Mutating a minibinder against a GIY-YIG domain-containing protein

The target, a GIY-YIG domain-containing protein from Alphaproteobacteria: MSDALQKCDAPQDACFVYVLGCLHKGRTTTYVGWTNDVARRLARHNAGTGARSTRGRTWVLLHVETFATRNEAMSREWHLKRDRAFRKLLAQGVAALA

The starting binder, 89 residues long: SLYEKILEQKKRIFEKLGLPFSEDFPYKEIVEKMEEFLKEAKLFSIVFSPDGKSLQFISPGLPFRKHIELMELAVSLFSLIQKEIRKNQ

Here is the predicted structure of the unmutated complex.
Amino acid sequence: MSDALQKCDAPQDACFVYVLGCLHKGRTTTYVGWTNDVARRLARHNAGTGARSTRGRTWVLLHVETFATRNEAMSREWHLKRDRAFRKLLAQGVAALA
Amino acid sequence: SLYEKILEQKKRIFEKLGLPFSEDFPYKEIVEKMEEFLKEAKLFSIVFSPDGKSLQFISPGLPFRKHIELMELAVSLFSLIQKEIRKNQ
């Protein structure tokens, strides 16, 4: 869980699961993460200070979901990482950018 | 206009959730900043789910730096709408 250093700390903080798409030389890929502050997390990903797997690439936001608790967000993140059909559907939006 | 499209989606979300809807729109500054990017972009899409729990966002055709700025604004708008929903539930 080292790439999930940013966690929900306050009882009233919303938690989010997000999907990024990569537009890189005609190839598409996705990244799934969770955070309590999507704007700050996305800025870090695109500045190269997010996750190791997101460095050196241009990412676009494809999808965000909100949850009341950290446990719900982490569970959804786990399922999204394994839901190739949904992520492939989202990645069609990245391909449209090409 | 982008303002009208977002306001209409927010209205539908609040009606579906049974929350009181006010035309007082505290996100106007963010939406105005997003509209500046539309003067350069030929196409983009911002769509909230009917229950307000998710957002899909695509902005083809912008220079990379401006795409990132617009993406960050869209995420900020989503977060603020989520805060408003939580305050009223």
């Amino acid at each position: 869980m080292s790439d999930a250093l940013q966690k929900c700390d306050a009882p009233q903080d919303a938690c989010f699961v997000y999907v990024l798409g990569c537009l890189h030389k005609g190839r598409t890929t996705t990244y799934v993460g969770w955070t309590n502050d999507v704007a700050r997390r996305l800025a870090r990903h695109n500045a190269g200070t997010g996750a190791r797997s997101t460095r050196g690439r241009t990412w676009v936001l494809l999808h965000v979901e909100t949850f009341a608790t950290r446990n719900e967000a982490m569970s959804r993140e786990w399922h999204l990482k394994r839901d190739r059909a949904f992520r492939k559907l989202l990645a069609q939006g990245v391909a449209a950018l090409a | 206009s982008l303002y009208e499209k977002i306001l209409e989606q927010k209205k539908r979300i609040f009606e579906k959730l049974g929350l009181p809807f006010s035309e007082d729109f505290p996100y106007k500054e963010i939406v105005e900043k997003m509209e500046e990017f539309l003067k350069e972009a030929k196409l983009f899409s911002i769509v909230f789910s009917p229950d307000g729990k998710s957002l899909q966002f695509i902005s083809p055709g912008l220079p990379f730096r401006k795409h990132i700025e617009l993406m960050e604004l869209a995420v900020s708008l989503f977060s603020l709408i989520q805060k408003e929903i939580r305050k009223n539930q």

The site combines a target strand, running from V60 to T66, with a neighbouring, largely nonpolar surface that includes target F16 and the helical residues V38, A39 and L42. The binder's second strand pairs with the target strand, while its third helix lies across the nonpolar surface and reaches target N46. Another helical stretch of the target, carrying L90, G93 and L97, flanks the binder strand.

All structures and changes in binding described here are computed predictions, not measurements. Each mutant is made from the best design so far, the incumbent, and compared with it. Mutations are always in the binder, and target residues are identified as such.

Q: In the binder strand, Q56 only grazes target L62, H63 and L90. Is the interaction likely to be reinforced by Q56->Y?

A: No, it is likely undermined, and severely. The mutant cannot be placed reliably on the target, so there are no new contacts to explain the loss. The starting design remains the incumbent.

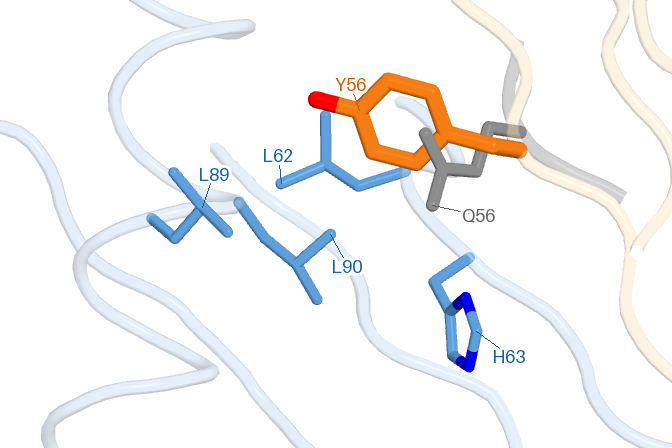
Q56->Y, with the old side chain in gray, the new one in orange, and target L62, H63, L89 and L90 in blue. In every panel, a dashed line is a polar contact in that particular model; the description keeps to bonds found in a majority of the models.

Q: Strand residue F57 rests on target L61, and helix residue M71 on target L42 and L61. Do F57->M and M71->V together improve predicted binding?

A: Yes, greatly, and both are carried forward. M57 keeps the contact with target L61 and adds a backbone hydrogen bond to target L62, while V71 meets target A39, L42 and L61. Elsewhere, Q56 gains a hydrogen bond to target H63, H67 gains one to the backbone of target L61, and I68 reaches target L42. Smaller side chains may let strand and helix settle closer, though neither mutation can be credited alone.

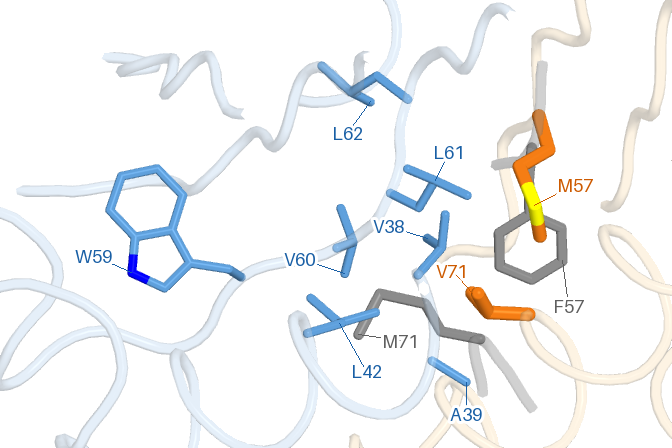
F57->M and M71->V, with target V38, A39, L42 and W59 to L62.

Q: V71 now sits against target A39, L42 and L61. Would you expect V71->G to help this binder engage the target?

A: No, it should badly hinder engagement. No dependable binding pose emerges, and V71 stays. Glycine probably leaves a gap in the nonpolar packing, and its flexibility may also loosen the helix.

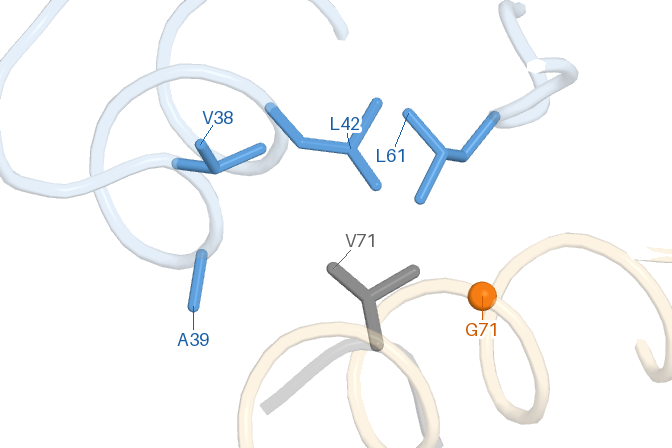
V71->G, with target V38, A39, L42 and L61.

Q: Q56 hydrogen-bonds to target H63 and also touches target L90, while F78 in the helix covers target F16, V64 and T66. Quick sanity check on Q56->Y with F78->L: gain, loss, or wash?

A: A predicted gain, making this the new incumbent. Y56 lies against target L62 and L90 and hydrogen-bonds to the latter's backbone. L78 retains only target T66. The same tyrosine fares badly in the starting design, so its effect seems to depend on the surrounding sequence. Which mutation supplies the gain is unresolved.

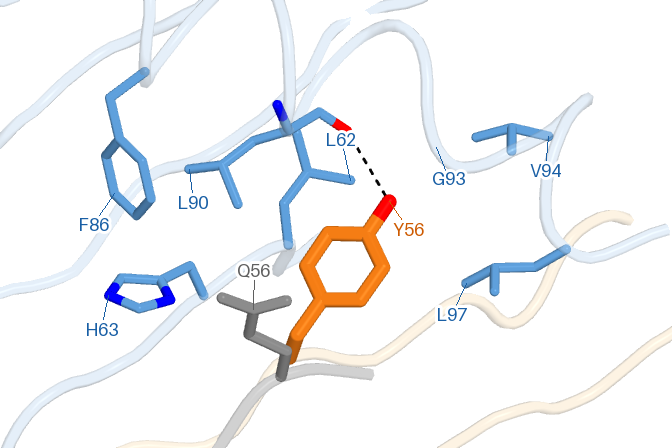
Q56->Y, with target L62, H63, F86, L90, G93, V94 and L97.

Q: In the strand, S54 touches target E65, and L55 both packs against target V64 and pairs with its backbone. What is the effect of S54->E with L55->Q on binding?

A: Strongly unfavourable: predicted binding suffers, and the incumbent stands. The mutant's placement is uncertain. Glutamate could be repelled by target E65, and polar glutamine may be a poor partner for target V64.

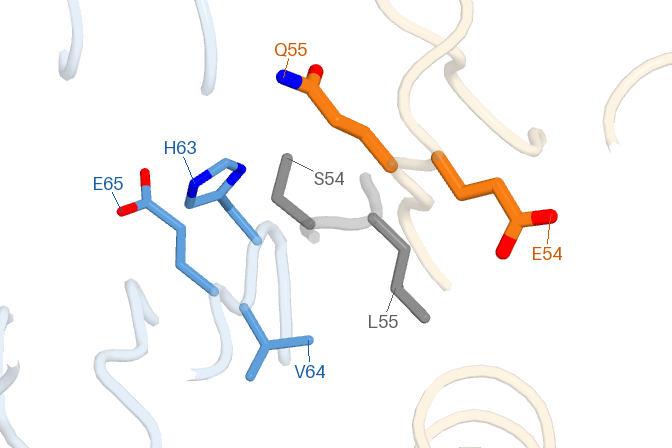
S54->E and L55->Q laid onto the incumbent's pose, with target H63, V64 and E65.

Q: Helix residue I68 contacts target L42 and A43, whereas E69 has no lasting contact with the target. Are I68->M and E69->W likely to reinforce the interaction?

A: No, they likely undermine it by a wide margin, and neither is kept. The binder shifts, M68 meets target A39 and L42, and Y56 loses target L62. W69 finds no steady partner. A change on the helix appears to disturb the strand's fit, but either mutation could be responsible.

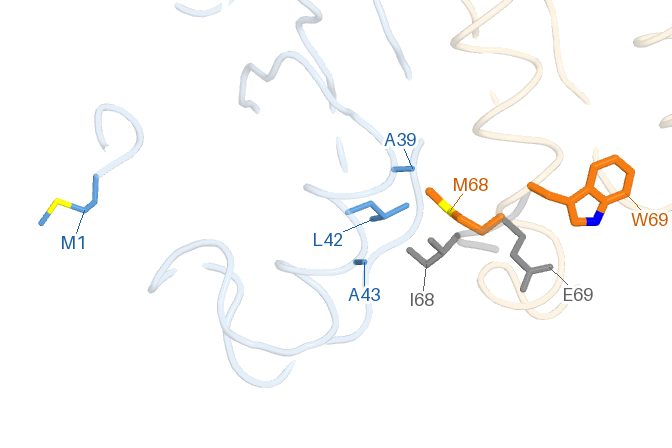
I68->M and E69->W, with target M1, A39, L42 and A43.

Q: Near the start of the helix, F64 leans on target N46 and T58. Would you expect F64->S to help the binder engage?

A: Yes, it should help, and S64 joins the incumbent. The serine hydrogen-bonds to target N46, and I68 gains contact with target A39. A small hydroxyl group plausibly suits this polar edge of the site better than a bulky ring does.

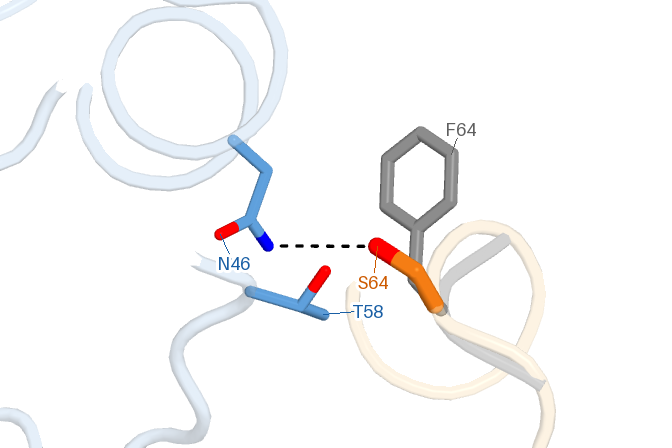
F64->S, with target N46 and T58.

Q: Loop residue P60 rests on target L97. H67 in the helix touches target V60 and hydrogen-bonds to the backbone of target L61. Is P60->E with H67->Y a gain, a loss, or a wash?

A: A predicted loss, so both are dropped. Y67 preserves the histidine's contacts and adds target L42, while E60 only brushes target L97, which binder L43 now meets. However, I58 loses target G93, and S64 loses its hydrogen bond to target N46. These losses may outweigh the added packing.

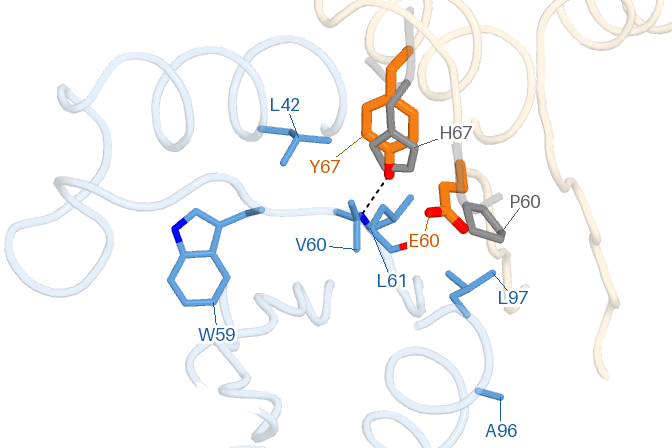
P60->E and H67->Y, with target L42, W59, V60, L61, A96 and L97.

Q: S54 lies against target E65, and I68 against target A39, L42 and A43. How would you characterise the effect of S54->T with I68->W?

A: Very unfavourable: modelled binding suffers, with no trustworthy pose, and the incumbent holds. Tryptophan may be too large to fit against the target helix, though threonine's extra methyl group could also contribute.

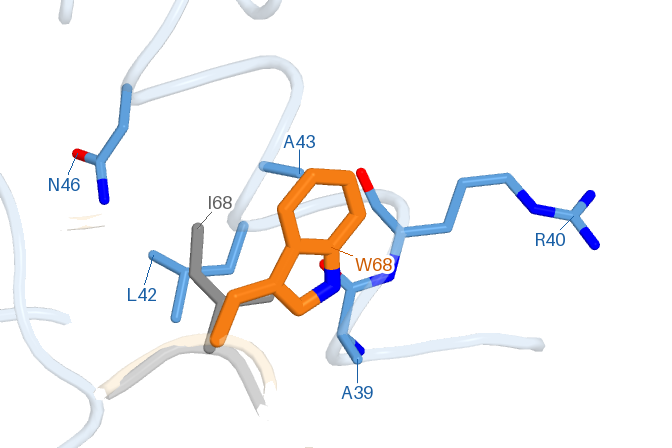
I68->W laid onto the incumbent's pose, with target A39, R40, L42, A43 and N46.

Q: Loop residue K53 forms a backbone hydrogen bond with target T66, and helix residue V75 nestles against target F16 and V38. Is the interaction likely to be reinforced by K53->H with V75->L?

A: No, it is likely much weakened, and neither is retained. The bound arrangement is unclear. The longer leucine might crowd its target neighbours, but its effect cannot be separated from the histidine's.

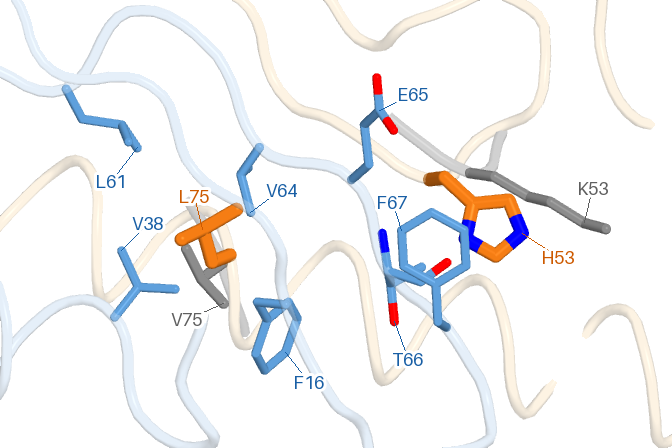
K53->H and V75->L laid onto the incumbent's pose, with target F16, V38, L61 and V64 to F67.

Q: L55 makes hydrogen bonds through its backbone to target H63 and V64, and also packs against the latter. Does L55->Y improve binding?

A: No, predicted binding is far worse, and L55 stays. No convincing pose is found. Tyrosine offers the same backbone groups, so the side chain is the probable problem: its ring may not fit where leucine does.

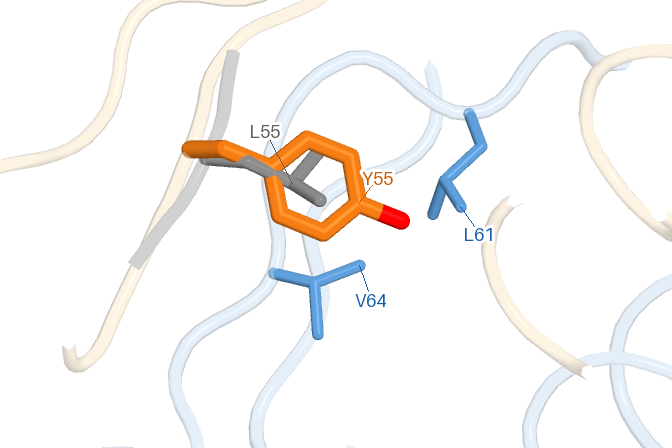
L55->Y, with target L61 and V64.

Q: S79 in the helix scarcely reaches target F16. Would you expect S79->T to help engagement?

A: No, predicted engagement seems unaffected, so S79 remains. T79 makes equally slight contact with target F16, suggesting that this position lies at the margin of the interface.

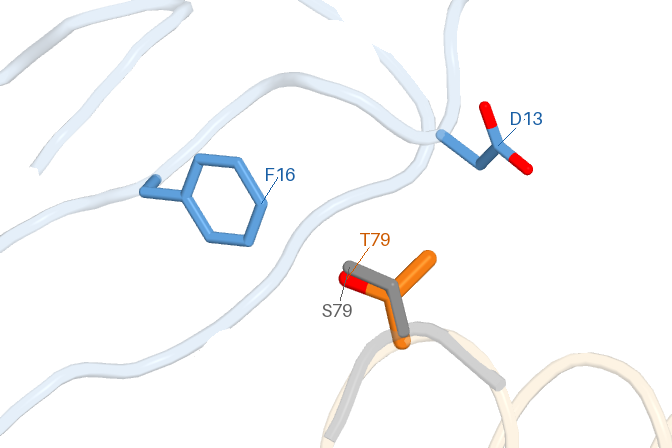
S79->T, with target D13 and F16.

Q: S54 contacts target E65, while I68 faces target A39, L42 and A43. Quick check on S54->V with I68->R: gain, loss, or wash?

A: A large predicted loss, leaving the incumbent in place. The mutant has no well-defined pose. Arginine would bring a long, charged side chain to a nonpolar patch, and valine may crowd the serine's spot. Either could account for the result.

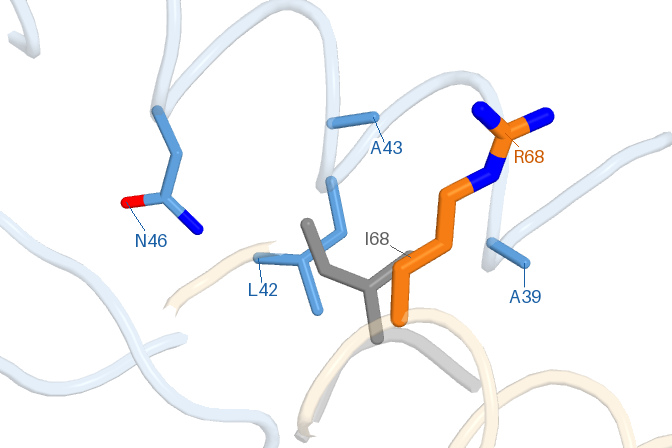
I68->R, with target A39, L42, A43 and N46.

Q: S79 has only a glancing contact with target F16. How would you characterise the effect of S79->V?

A: Neutral: computed binding is essentially unaltered, and the mutation is not adopted. V79 does pack against target F16, and K53 gains a backbone hydrogen bond to target T66, but Q82 loses its contact with that threonine. The changes may simply cancel.

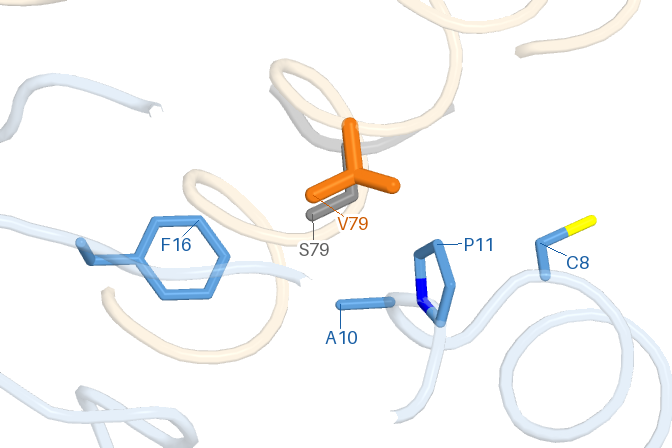
S79->V, with target C8, A10, P11 and F16.

Q: Helix residue L78 rests on target T66. Is L78->G likely to reinforce the interaction?

A: No, it likely undermines it severely, so L78 is kept. The binder's position becomes uncertain. Both phenylalanine and leucine support an interface here, which suggests that glycine removes needed bulk, destabilises the helix, or both.

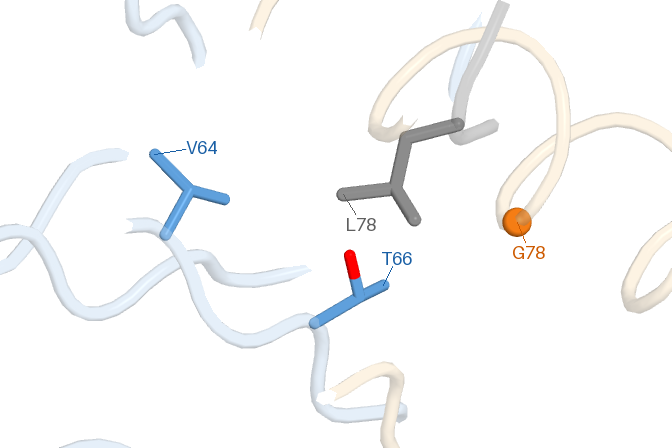
L78->G, with target V64 and T66.

Q: L55 lies along target H63 and V64, and V75 meets target F16 and V38. Does L55->Q with V75->L improve binding?

A: No, it makes predicted binding much worse, with no reliable pose, and the incumbent stands. Each mutation has already appeared in another poorly performing pair. Polarity at 55 and crowding at 75 remain plausible causes, but neither is tested alone.

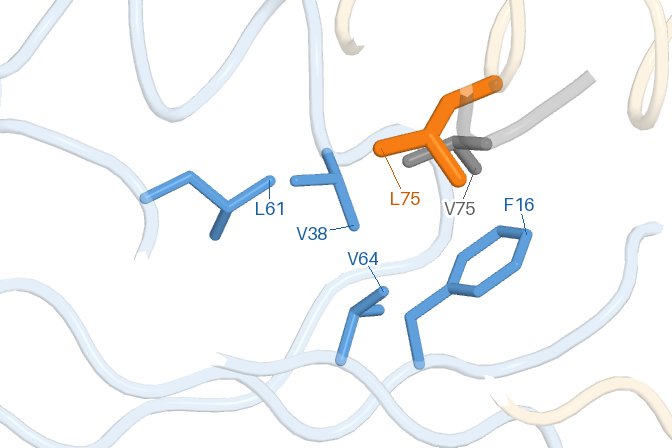
V75->L, with target F16, V38, L61 and V64.

Q: Y56 covers target L62 and L90, while H67 touches target V60 and hydrogen-bonds to the backbone of target L61. Would you expect Y56->E with H67->M to help engagement?

A: No, it should hinder engagement greatly, and both are discarded. The complex cannot be modelled with confidence. Methionine's side chain cannot replace histidine's as a hydrogen-bond donor, and glutamate would put a charge beside leucines, so both may carry a cost.

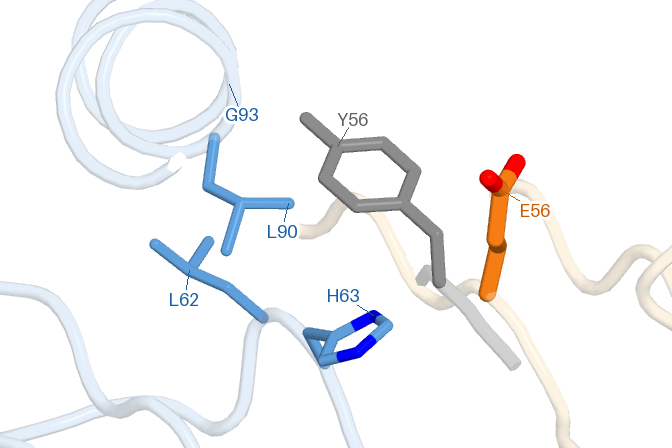
Y56->E laid onto the incumbent's pose, with target L62, H63, L90 and G93.

Q: L55 packs and pairs with target V64. M57 touches target L61 and pairs with the backbone of target L62. Is L55->A with M57->I a gain, a loss, or a wash?

A: A heavy predicted loss, without a credible pose, and the incumbent is unchanged. Both replacements are nonpolar, so shape probably matters: alanine may leave a cavity, and isoleucine, which branches near the backbone, may fit less well than flexible methionine.

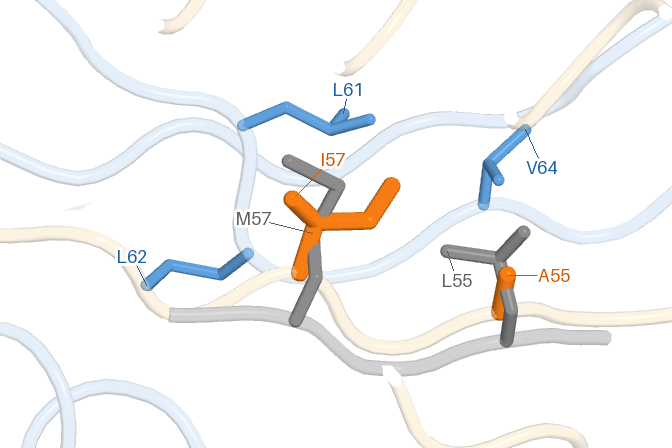
L55->A and M57->I, with target L61, L62 and V64.

Q: Y56 rests on target L62 and L90, and nearby strand residue I58 on target G93. How would you characterise Y56->N with I58->L?

A: Neutral: predicted binding is about the same, so the incumbent stays. N56 trades the tyrosine's packing for a hydrogen bond to target H63, while L55 loses its own bond to that histidine. L58 reaches both target G93 and L97. An aromatic ring at 56 therefore seems dispensable, at least alongside L58.

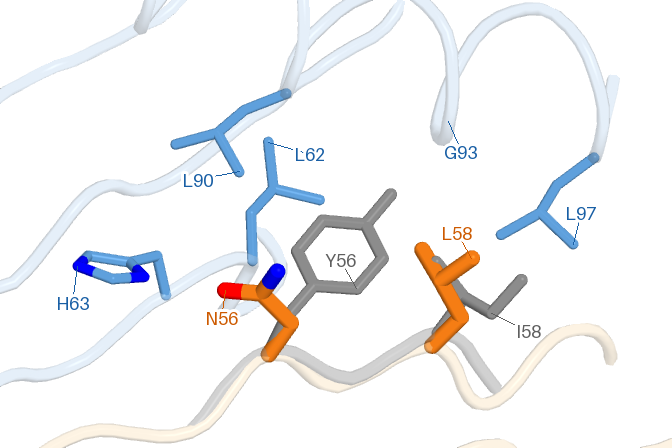
Y56->N and I58->L, with target L62, H63, L90, G93 and L97.

The best design overall carries Q56->Y, F57->M, F64->S, M71->V and F78->L: SLYEKILEQKKRIFEKLGLPFSEDFPYKEIVEKMEEFLKEAKLFSIVFSPDGKSLYMISPGLPSRKHIELVELAVSLLSLIQKEIRKNQ

It is predicted to bind far better than the starting design, and its interface is modelled with confidence.

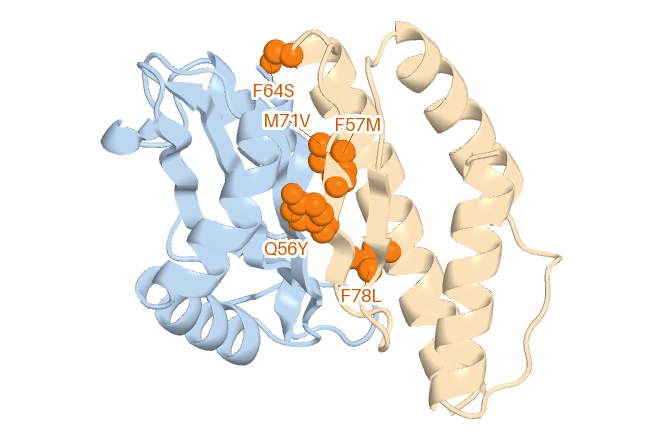
The final complex, with the target in pale blue, the binder in pale orange, and side chains that differ from the start as orange spheres.

For this target, the predictions favour a binder whose backbone at 53, 55 and 57 pairs with target T66, V64 and L62. Along that strand they favour serine at 54, leucine at 55 and methionine at 57, although 54 and 57 are only ever changed alongside other positions. Position 56 can either pack against target L62 and L90 or hydrogen-bond to target H63, depending on context.

On the helix, they favour compact or medium aliphatic side chains: I68 and V71 around target A39 and L42, V75 against target F16 and V38, and L78 against target T66. Hydrogen-bonding groups suit the start of the helix, with S64 meeting target N46 and H67 the backbone of target L61. The evidence for 67, 68 and 75 also comes from paired mutations. Position 79 accepts serine, threonine or valine about equally.

The clearest things to avoid, on these predictions, are glycine at 71 or 78 and tyrosine at 55. More tentatively, they disfavour added bulk at 54, 68 or 75, charge at 54, 56 or 68, and a small or polar side chain at 55.